The target was the exodeoxyribonuclease 7 small subunit from a Gemmatimonadota bacterium.

Target sequence: MSHEVPNFEDAFARLEEIIAEIDAGELGLDQALELFEEGVGLLRFAGQKLDDAELRVQQLLADGDGWVLQPHRSEA

Starting minibinder sequence: MSKKEKFLKKFEKLEKLYDSQVKNIIKKINKNGDNPIDILFSYERLKILNSAYKMASLLFKKIIEDDDDDDLIEILIDILISFFKDLVKFRSRR

In silico complex, binder last:
């Protein structure tokens, strides 16, 4: 079975939750630091996914005479 | 130098990096305003930078308010500074 990687949008949704929870001011320092560590990981993940997507688009444009991936028809 | 003065200097460095990166992205948007792909990626990078800056600002606020003297906070600020530098590097040329 293939393993799915969290997508970019899910990472941002979690980031906004983390920011809101820390901003609420109800956490002790240890709890805030745990959330900061998770947030840094999500930021790095989001940046990596965005870099990968941008590189893939640039590669497709460089191969403008042909597709690297062939589209397929699943609706027929 | 006290730990709070060290944190202030590190946060000022992070502020300058954030401002520089935002300006660079806005310049790219203005120069490439006809390319919707470049605009999309630039907008998403602004979201990442803004989220990172909000997190750093909240950490700094907690240091000031709670008079905390935890070396871990300094380490996390250094990690965010490194992240800002790496984000620009990866965004520019891969």

All structures and outcomes described here were computed, and none has been checked by experiment.

Trial 1 introduced F41L into the starting design, the first baseline, and the modelled interface deteriorated. Phe41, on the binder's second helix, had lain across the target's Leu50, Ala53, Glu54 and Val57. Leucine reached only Ala53 and Glu54, although binder Ile48 picked up Leu50. The broad ring probably spanned this stretch of target helix better than the smaller side chain could.

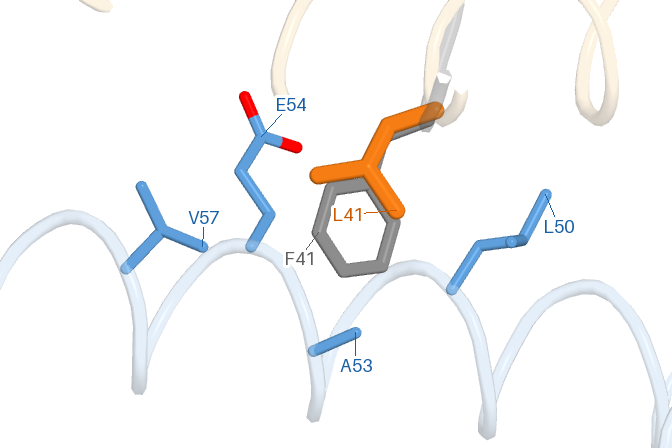
F41L beside target Leu50, Ala53, Glu54 and Val57, with the old binder laid onto the new pose, the old side chain gray, the new one orange and the target's residues blue. Here and below, any dashes link polar atoms that lie close in one sampled model; the text goes by what most predictions agree on, which may be fewer bonds.

Trial 2, L58M, was predicted to be damaging. Farther along the second helix, Leu58 had touched the target's Ile19, Ile22 and Asp23, and methionine kept Ile22 and Asp23. Methionine is more flexible and can cost more to hold in place, but the contacts alone did not establish a cause.

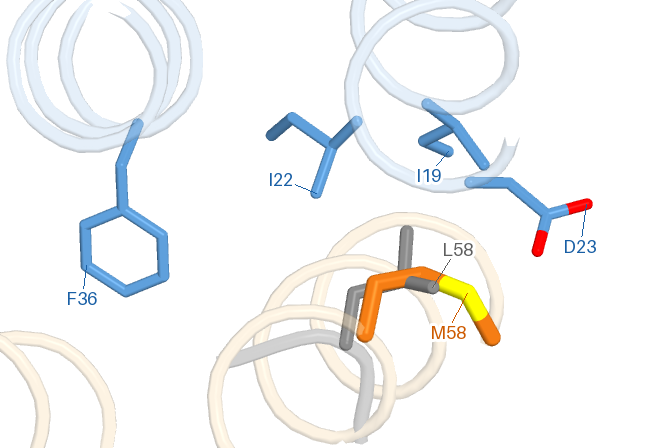
L58M with target Ile19, Ile22, Asp23 and Phe36.

With L59Q in trial 3, the modelled interface deteriorated. Binder Leu59 had rested against the target's Leu33 and Phe36, whereas the variant could not be placed reliably. A polar amide was probably a poor match for these hydrophobic side chains, which offer it no good hydrogen-bond partner.

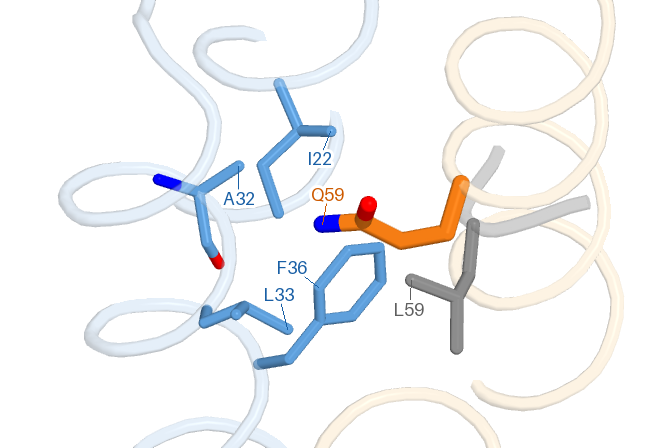
L59Q laid onto the earlier design's pose, with target Ile22, Ala32, Leu33 and Phe36.

Trial 4 combined R45F, K47S and F90N, a set predicted to be damaging. Binder Arg45 had contacted target Leu50 and formed salt bridges with Asp51 and Glu54, while binder Lys47 had leaned on target Phe12. Phe90, on the binder's third helix, had no stable partner. Losing the salt bridges was a plausible cost, but the new pose was uncertain and no mutation could be singled out.

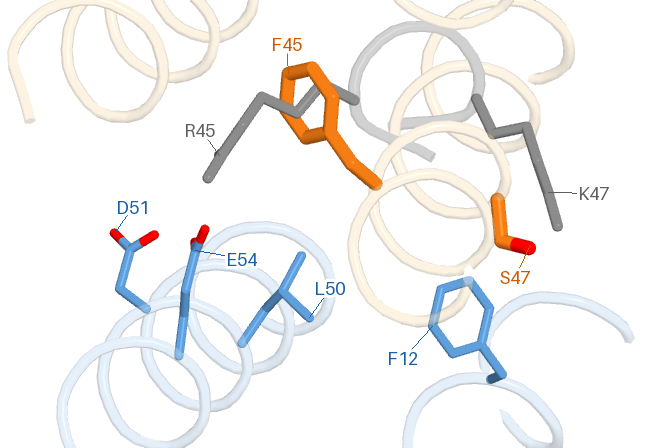
R45F and K47S with target Phe12, Leu50, Asp51 and Glu54.

Pairing K47I with I48V in trial 5 made the modelled interface deteriorate. Binder Ile47 retained the contact with target Phe12, and the shorter Val48 kept target Phe8 while trading Ala46 for Phe12. Elsewhere, binder Phe41 lost target Leu50 and binder Met55 lost target Leu43, suggesting that the pair loosened packing along the second helix.

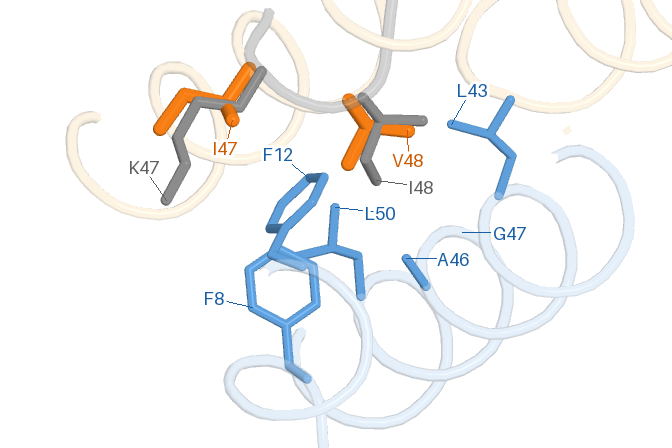
I48V and K47I with target Phe8, Phe12, Leu43, Ala46, Gly47 and Leu50.

In trial 6, K28R was predicted to be tolerated, and the starting design remained the baseline. Lys28, on the binder's first helix, had made no lasting contact, whereas arginine formed a salt bridge with target Glu54. The new pairing may have added little because binder Arg45 already engaged that carboxylate.

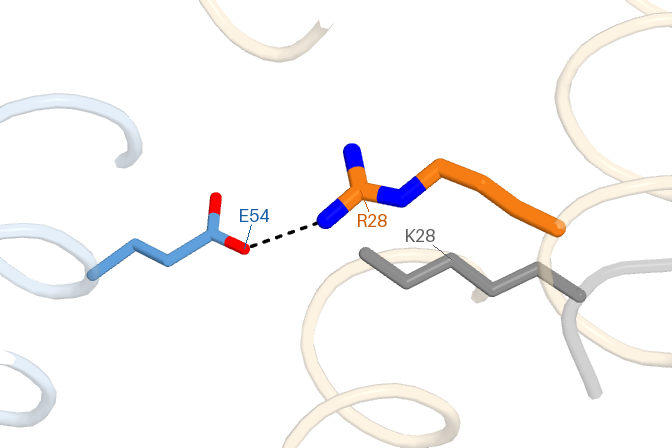
K28R with target Glu54.

Trial 7 made F41D and F90L, and the modelled interface deteriorated sharply, leaving no dependable pose. Binder Phe90 had lacked a steady contact, so suspicion fell on position 41, though it was not isolated here. Aspartate there would remove the ring covering target Leu50, Ala53 and Val57 and bring a negative charge near target Glu54.

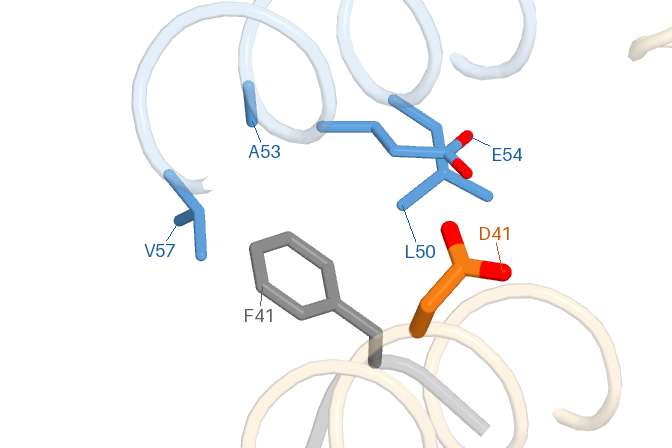
F41D with target Leu50, Ala53, Glu54 and Val57.

Trial 8 brought E44I and L59F together, and the modelled interface improved, making this the new baseline. Binder Ile44 touched target Phe8 and Leu50 as glutamate had, but without placing a charge beside them. Binder Phe59 kept target Leu33 and Phe36 and added Ala32. Binder Ile37 also gained target Leu61, while Met55 lost target Leu43. Both mutations plausibly suited their hydrophobic surroundings, and their contributions could not be separated.

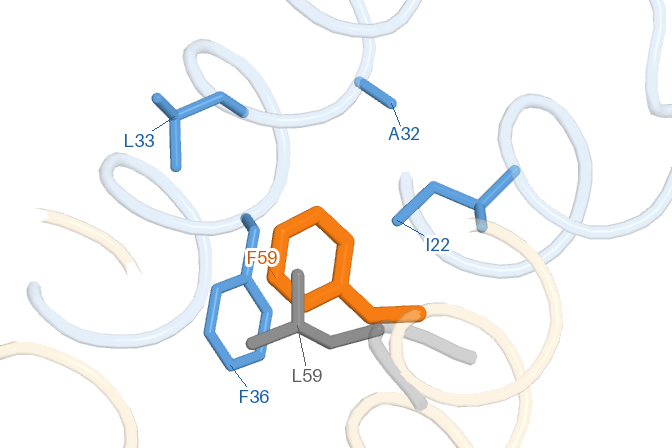
L59F with target Ile22, Ala32, Leu33 and Phe36, the old binder laid onto the new pose.

The combination in trial 9, I44V, M55Y and I79V, was predicted to be severely damaging. In the baseline, binder Met55 had nestled among target Ile18, Ile19, Phe36 and Gly39, with Ile44 on target Phe8 and Leu50 and Ile79 on target Val40. No trustworthy pose emerged. Tyrosine may have crowded the methionine's site, and the valines may have thinned the packing elsewhere.

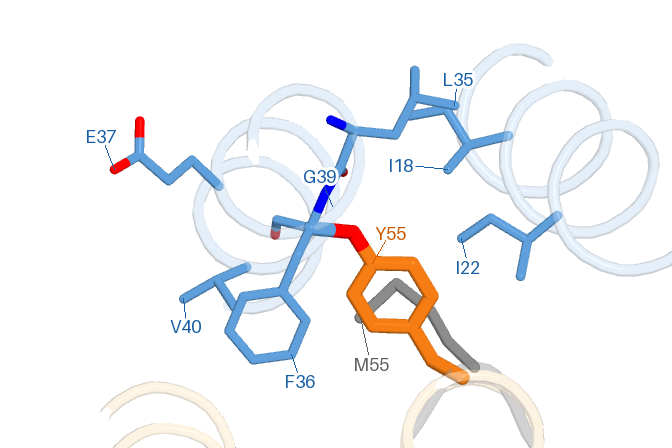
M55Y with target Ile18, Ile22, Leu35, Phe36, Glu37, Gly39 and Val40.

Under I48V, S51W and L72Y in trial 10, the modelled interface deteriorated greatly. Binder Ile48 had met target Phe8 and Ala46, Ser51 had met target Phe12, and Leu72 had met target Leu33. The large new aromatics might have been hard to accommodate, but without a reliable placement the cause stayed unresolved.

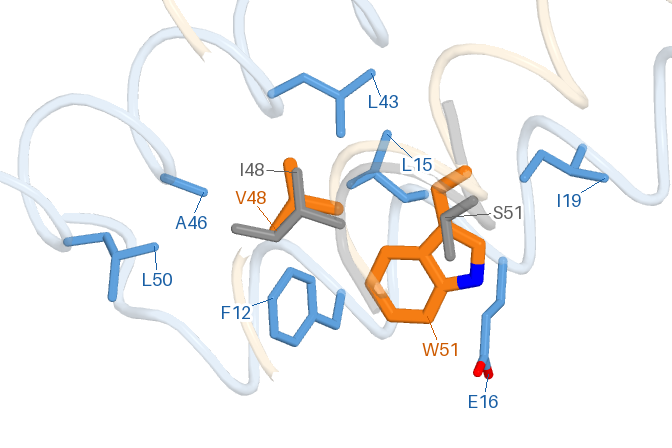
S51W and I48V with target Phe12, Leu15, Glu16, Ile19, Leu43, Ala46 and Leu50.

Trial 11, L58A, was predicted to be advantageous and was carried forward. Alanine retained target Ile22 but gave up Ile19 and Asp23. On the binder's third helix, Phe83 gained target Phe36 and Val40, while binder Ile37, Ile48 and Leu72 lost target Leu61, Phe8 and Leu33, respectively. A small, helix-favoring residue may have let the helices settle against the target in a way that neither leucine nor methionine allowed.

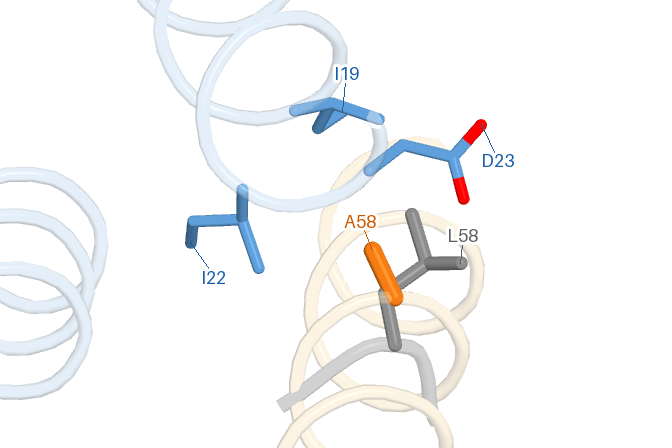
L58A with target Ile19, Ile22 and Asp23.

Trial 12 applied F41Y, S51D and K62E, and the modelled interface deteriorated steeply. Binder Tyr41 preserved the ring's contacts and added a hydrogen bond to the backbone of target Ala53. However, binder Asp51 sat near the like-charged target Glu16, and Glu62 touched target Ile22 and Gly25 in place of lysine's hydrogen bond to the target Leu27 backbone. Binder Lys47 gained a salt bridge with Glu16, but binder Met55 and Phe83 lost target Val40. Repulsion and the missing hydrogen-bond donor were plausible causes, neither tested alone.

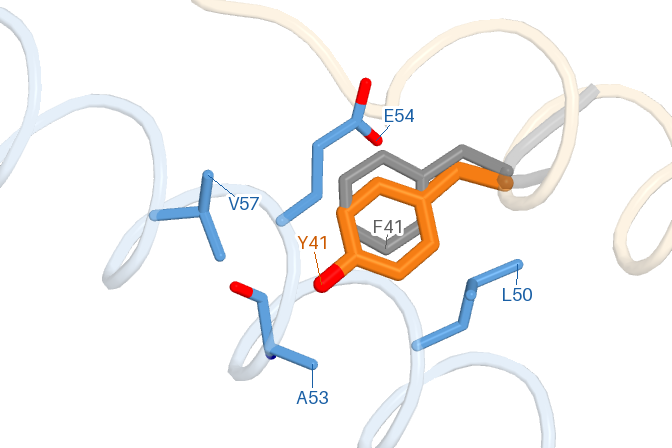
F41Y with target Leu50, Ala53, Glu54 and Val57.

R45P, in trial 13, was predicted to be damaging. Proline still touched target Leu50, but the salt bridges to Asp51 and Glu54 disappeared. Because proline also lacks the backbone amide hydrogen that a helix uses, the cost could have come from lost charge pairing, strain in the binder's second helix, or both.

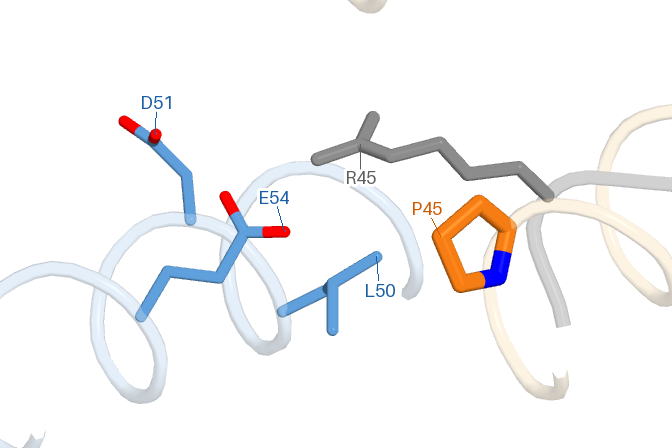
R45P with target Leu50, Asp51 and Glu54.

After M55L, D67V and L87F in trial 14, the modelled interface improved, and all three entered the baseline. Binder Leu55 kept methionine's contacts with target Ile19, Phe36, Gly39 and Val40. The other positions had lacked stable partners, but now Val67, in a binder loop, reached target Leu29, and Phe87, on the third helix, reached target Leu43. Wider hydrophobic coverage was a reasonable explanation for the set as a whole.

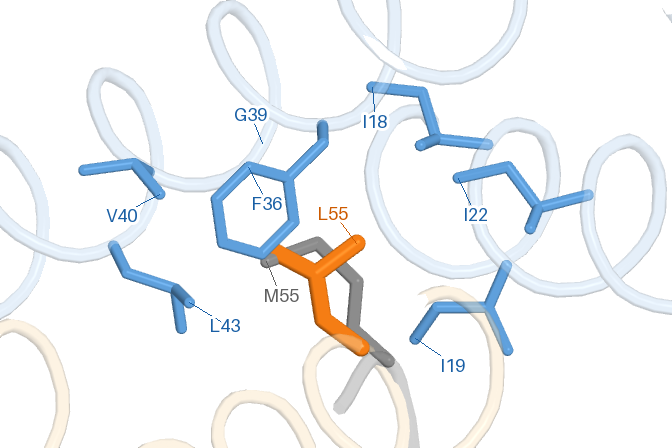
M55L with target Ile18, Ile19, Ile22, Phe36, Gly39, Val40 and Leu43.

Trial 15, with D70P and K89E, left the modelled interface essentially unchanged and was not kept. Neither position on the binder's third helix engaged the target steadily before or after, which probably explained the indifference. Binder Phe59 lost a contact with target Leu29 at no evident cost.

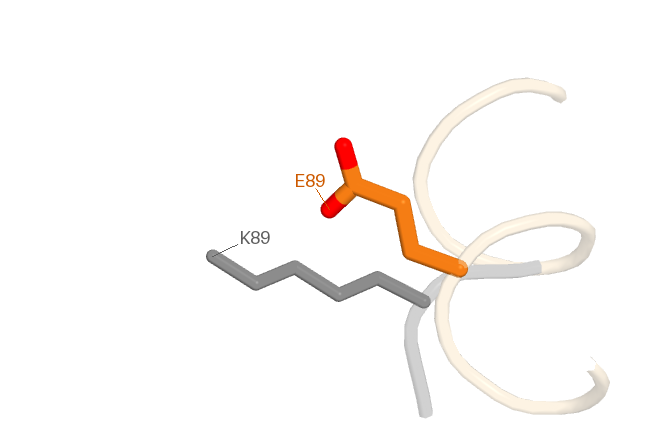
K89E, with no target residue near enough to be drawn.

In trial 16, E12K, N30K and S51F were predicted to be tolerated, without displacing the baseline. The lysines on the binder's first helix found no lasting partners. Binder Ser51 had only grazed the target, whereas phenylalanine lay against its Phe12, Leu15, Glu16 and Ile19.

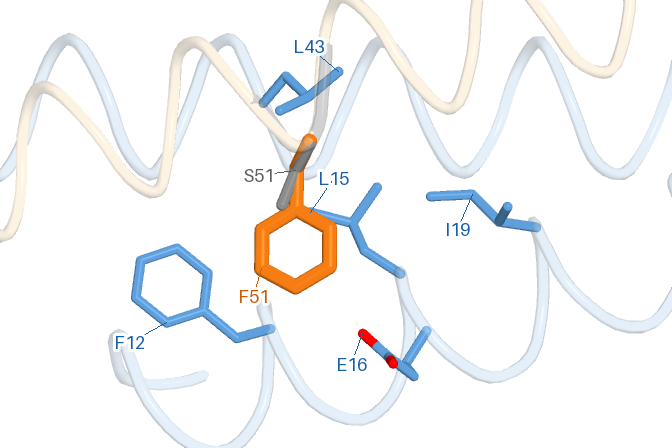
S51F with target Phe12, Leu15, Glu16, Ile19 and Leu43.

Trial 17 made S51F alone, and the modelled interface again held level, so serine stayed. The ring made the same contacts as in trial 16, which argued against the lysines having masked a benefit. The contacts did not explain why the extra packing earned nothing.

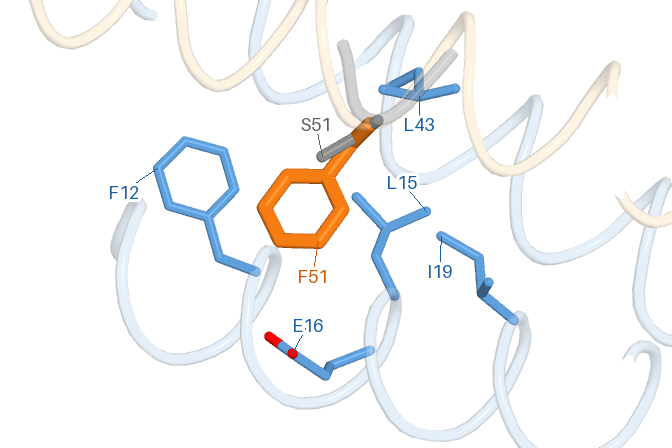
S51F alone, with target Phe12, Leu15, Glu16, Ile19 and Leu43.

Trial 18 joined L55F, F59W and F90L and was predicted to be damaging. Binder Phe55 added target Leu15, Ile18, Ile22 and Leu43 but lost Val40, while binder Trp59 gained target Ile22 and lost Leu29 and Leu33. Binder Leu90 gave up a glancing approach to target Gln48 and Asp51. Among other shifts, binder Lys54 and Lys62 lost target Ile19 and Ala32, respectively. Enlarging side chains one helical turn apart may have overfilled the site.

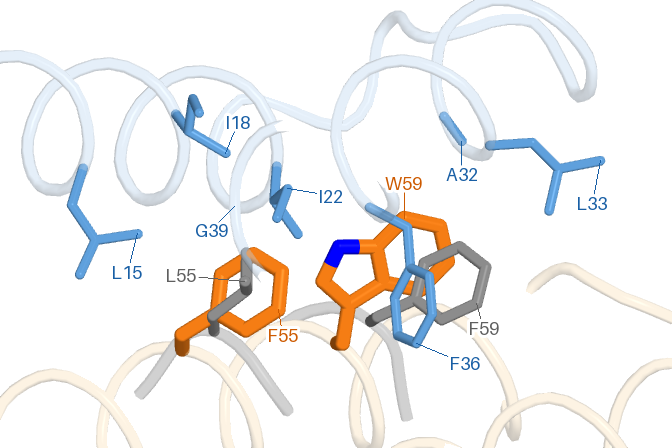
L55F and F59W with target Leu15, Ile18, Ile22, Ala32, Leu33, Phe36 and Gly39.

The mutations of trial 19, I48V, L80I and F90M, were predicted to be tolerated but were not adopted. Binder Val48 kept target Phe12 while losing Ala46 and Leu50. Binder Ile80 only brushed target Phe36, where leucine had packed, Met90 had no steady partner, and Phe59 lost target Leu29. These contacts appeared dispensable in this background.

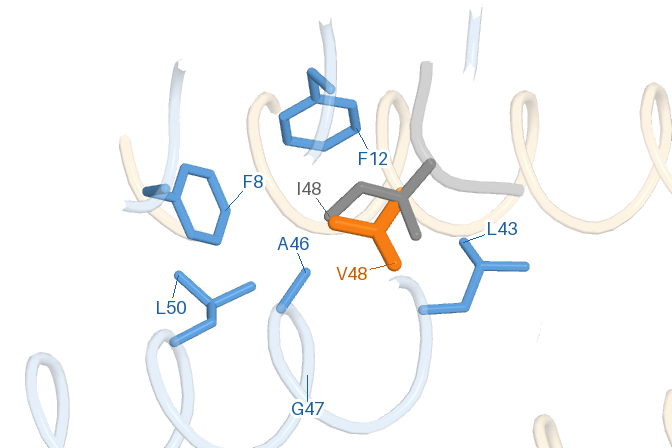
I48V with target Phe8, Phe12, Leu43, Ala46, Gly47 and Leu50.

The best design was that of trial 14, carrying E44I, M55L, L58A, L59F, D67V and L87F. Its interface was modelled with confidence and was predicted to be far better than the starting one.

Final sequence: MSKKEKFLKKFEKLEKLYDSQVKNIIKKINKNGDNPIDILFSYIRLKILNSAYKLASAFFKKIIEDVDDDDLIEILIDILISFFKDFVKFRSRR

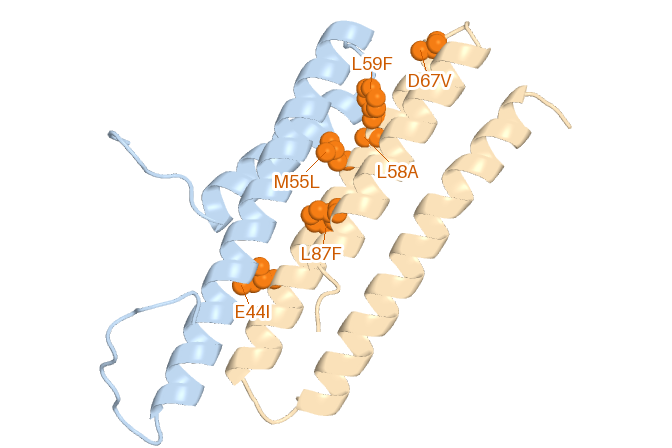
The whole final complex, with the target pale blue, the binder pale orange and the side chains that differ from the start as orange spheres.

The predictions favored a long hydrophobic face on the binder's second helix. At one end, Phe41 covered the target from Leu50 to Val57, with Ile44 and Ile48 also on target Leu50. At the other, they favored an aliphatic residue at binder position 55 between target Ile19 and Phe36, a small one at 58 against target Ile22, and phenylalanine at 59 against target Leu33 and Phe36. Binder Val67, Phe83 and Phe87 extended this face over target Leu29, Val40 and Leu43. Basic residues supplied the polar contacts: binder Arg45 and Arg91 paired with target Glu54 and Asp51, respectively, and binder Lys62 bonded to the target Leu27 backbone.

Single mutations in the binder argued against leucine at 41, proline at 45, methionine at 58 and glutamine at 59. With less certainty, combined mutations argued against acidic residues at 41, 51 and 62, and against aromatics at 55 or tryptophan at 51 or 59. Extra contacts from Arg28 or Phe51 brought no predicted gain, so the predictions favored matching each side chain's size and polarity to its site over simply touching more of the target.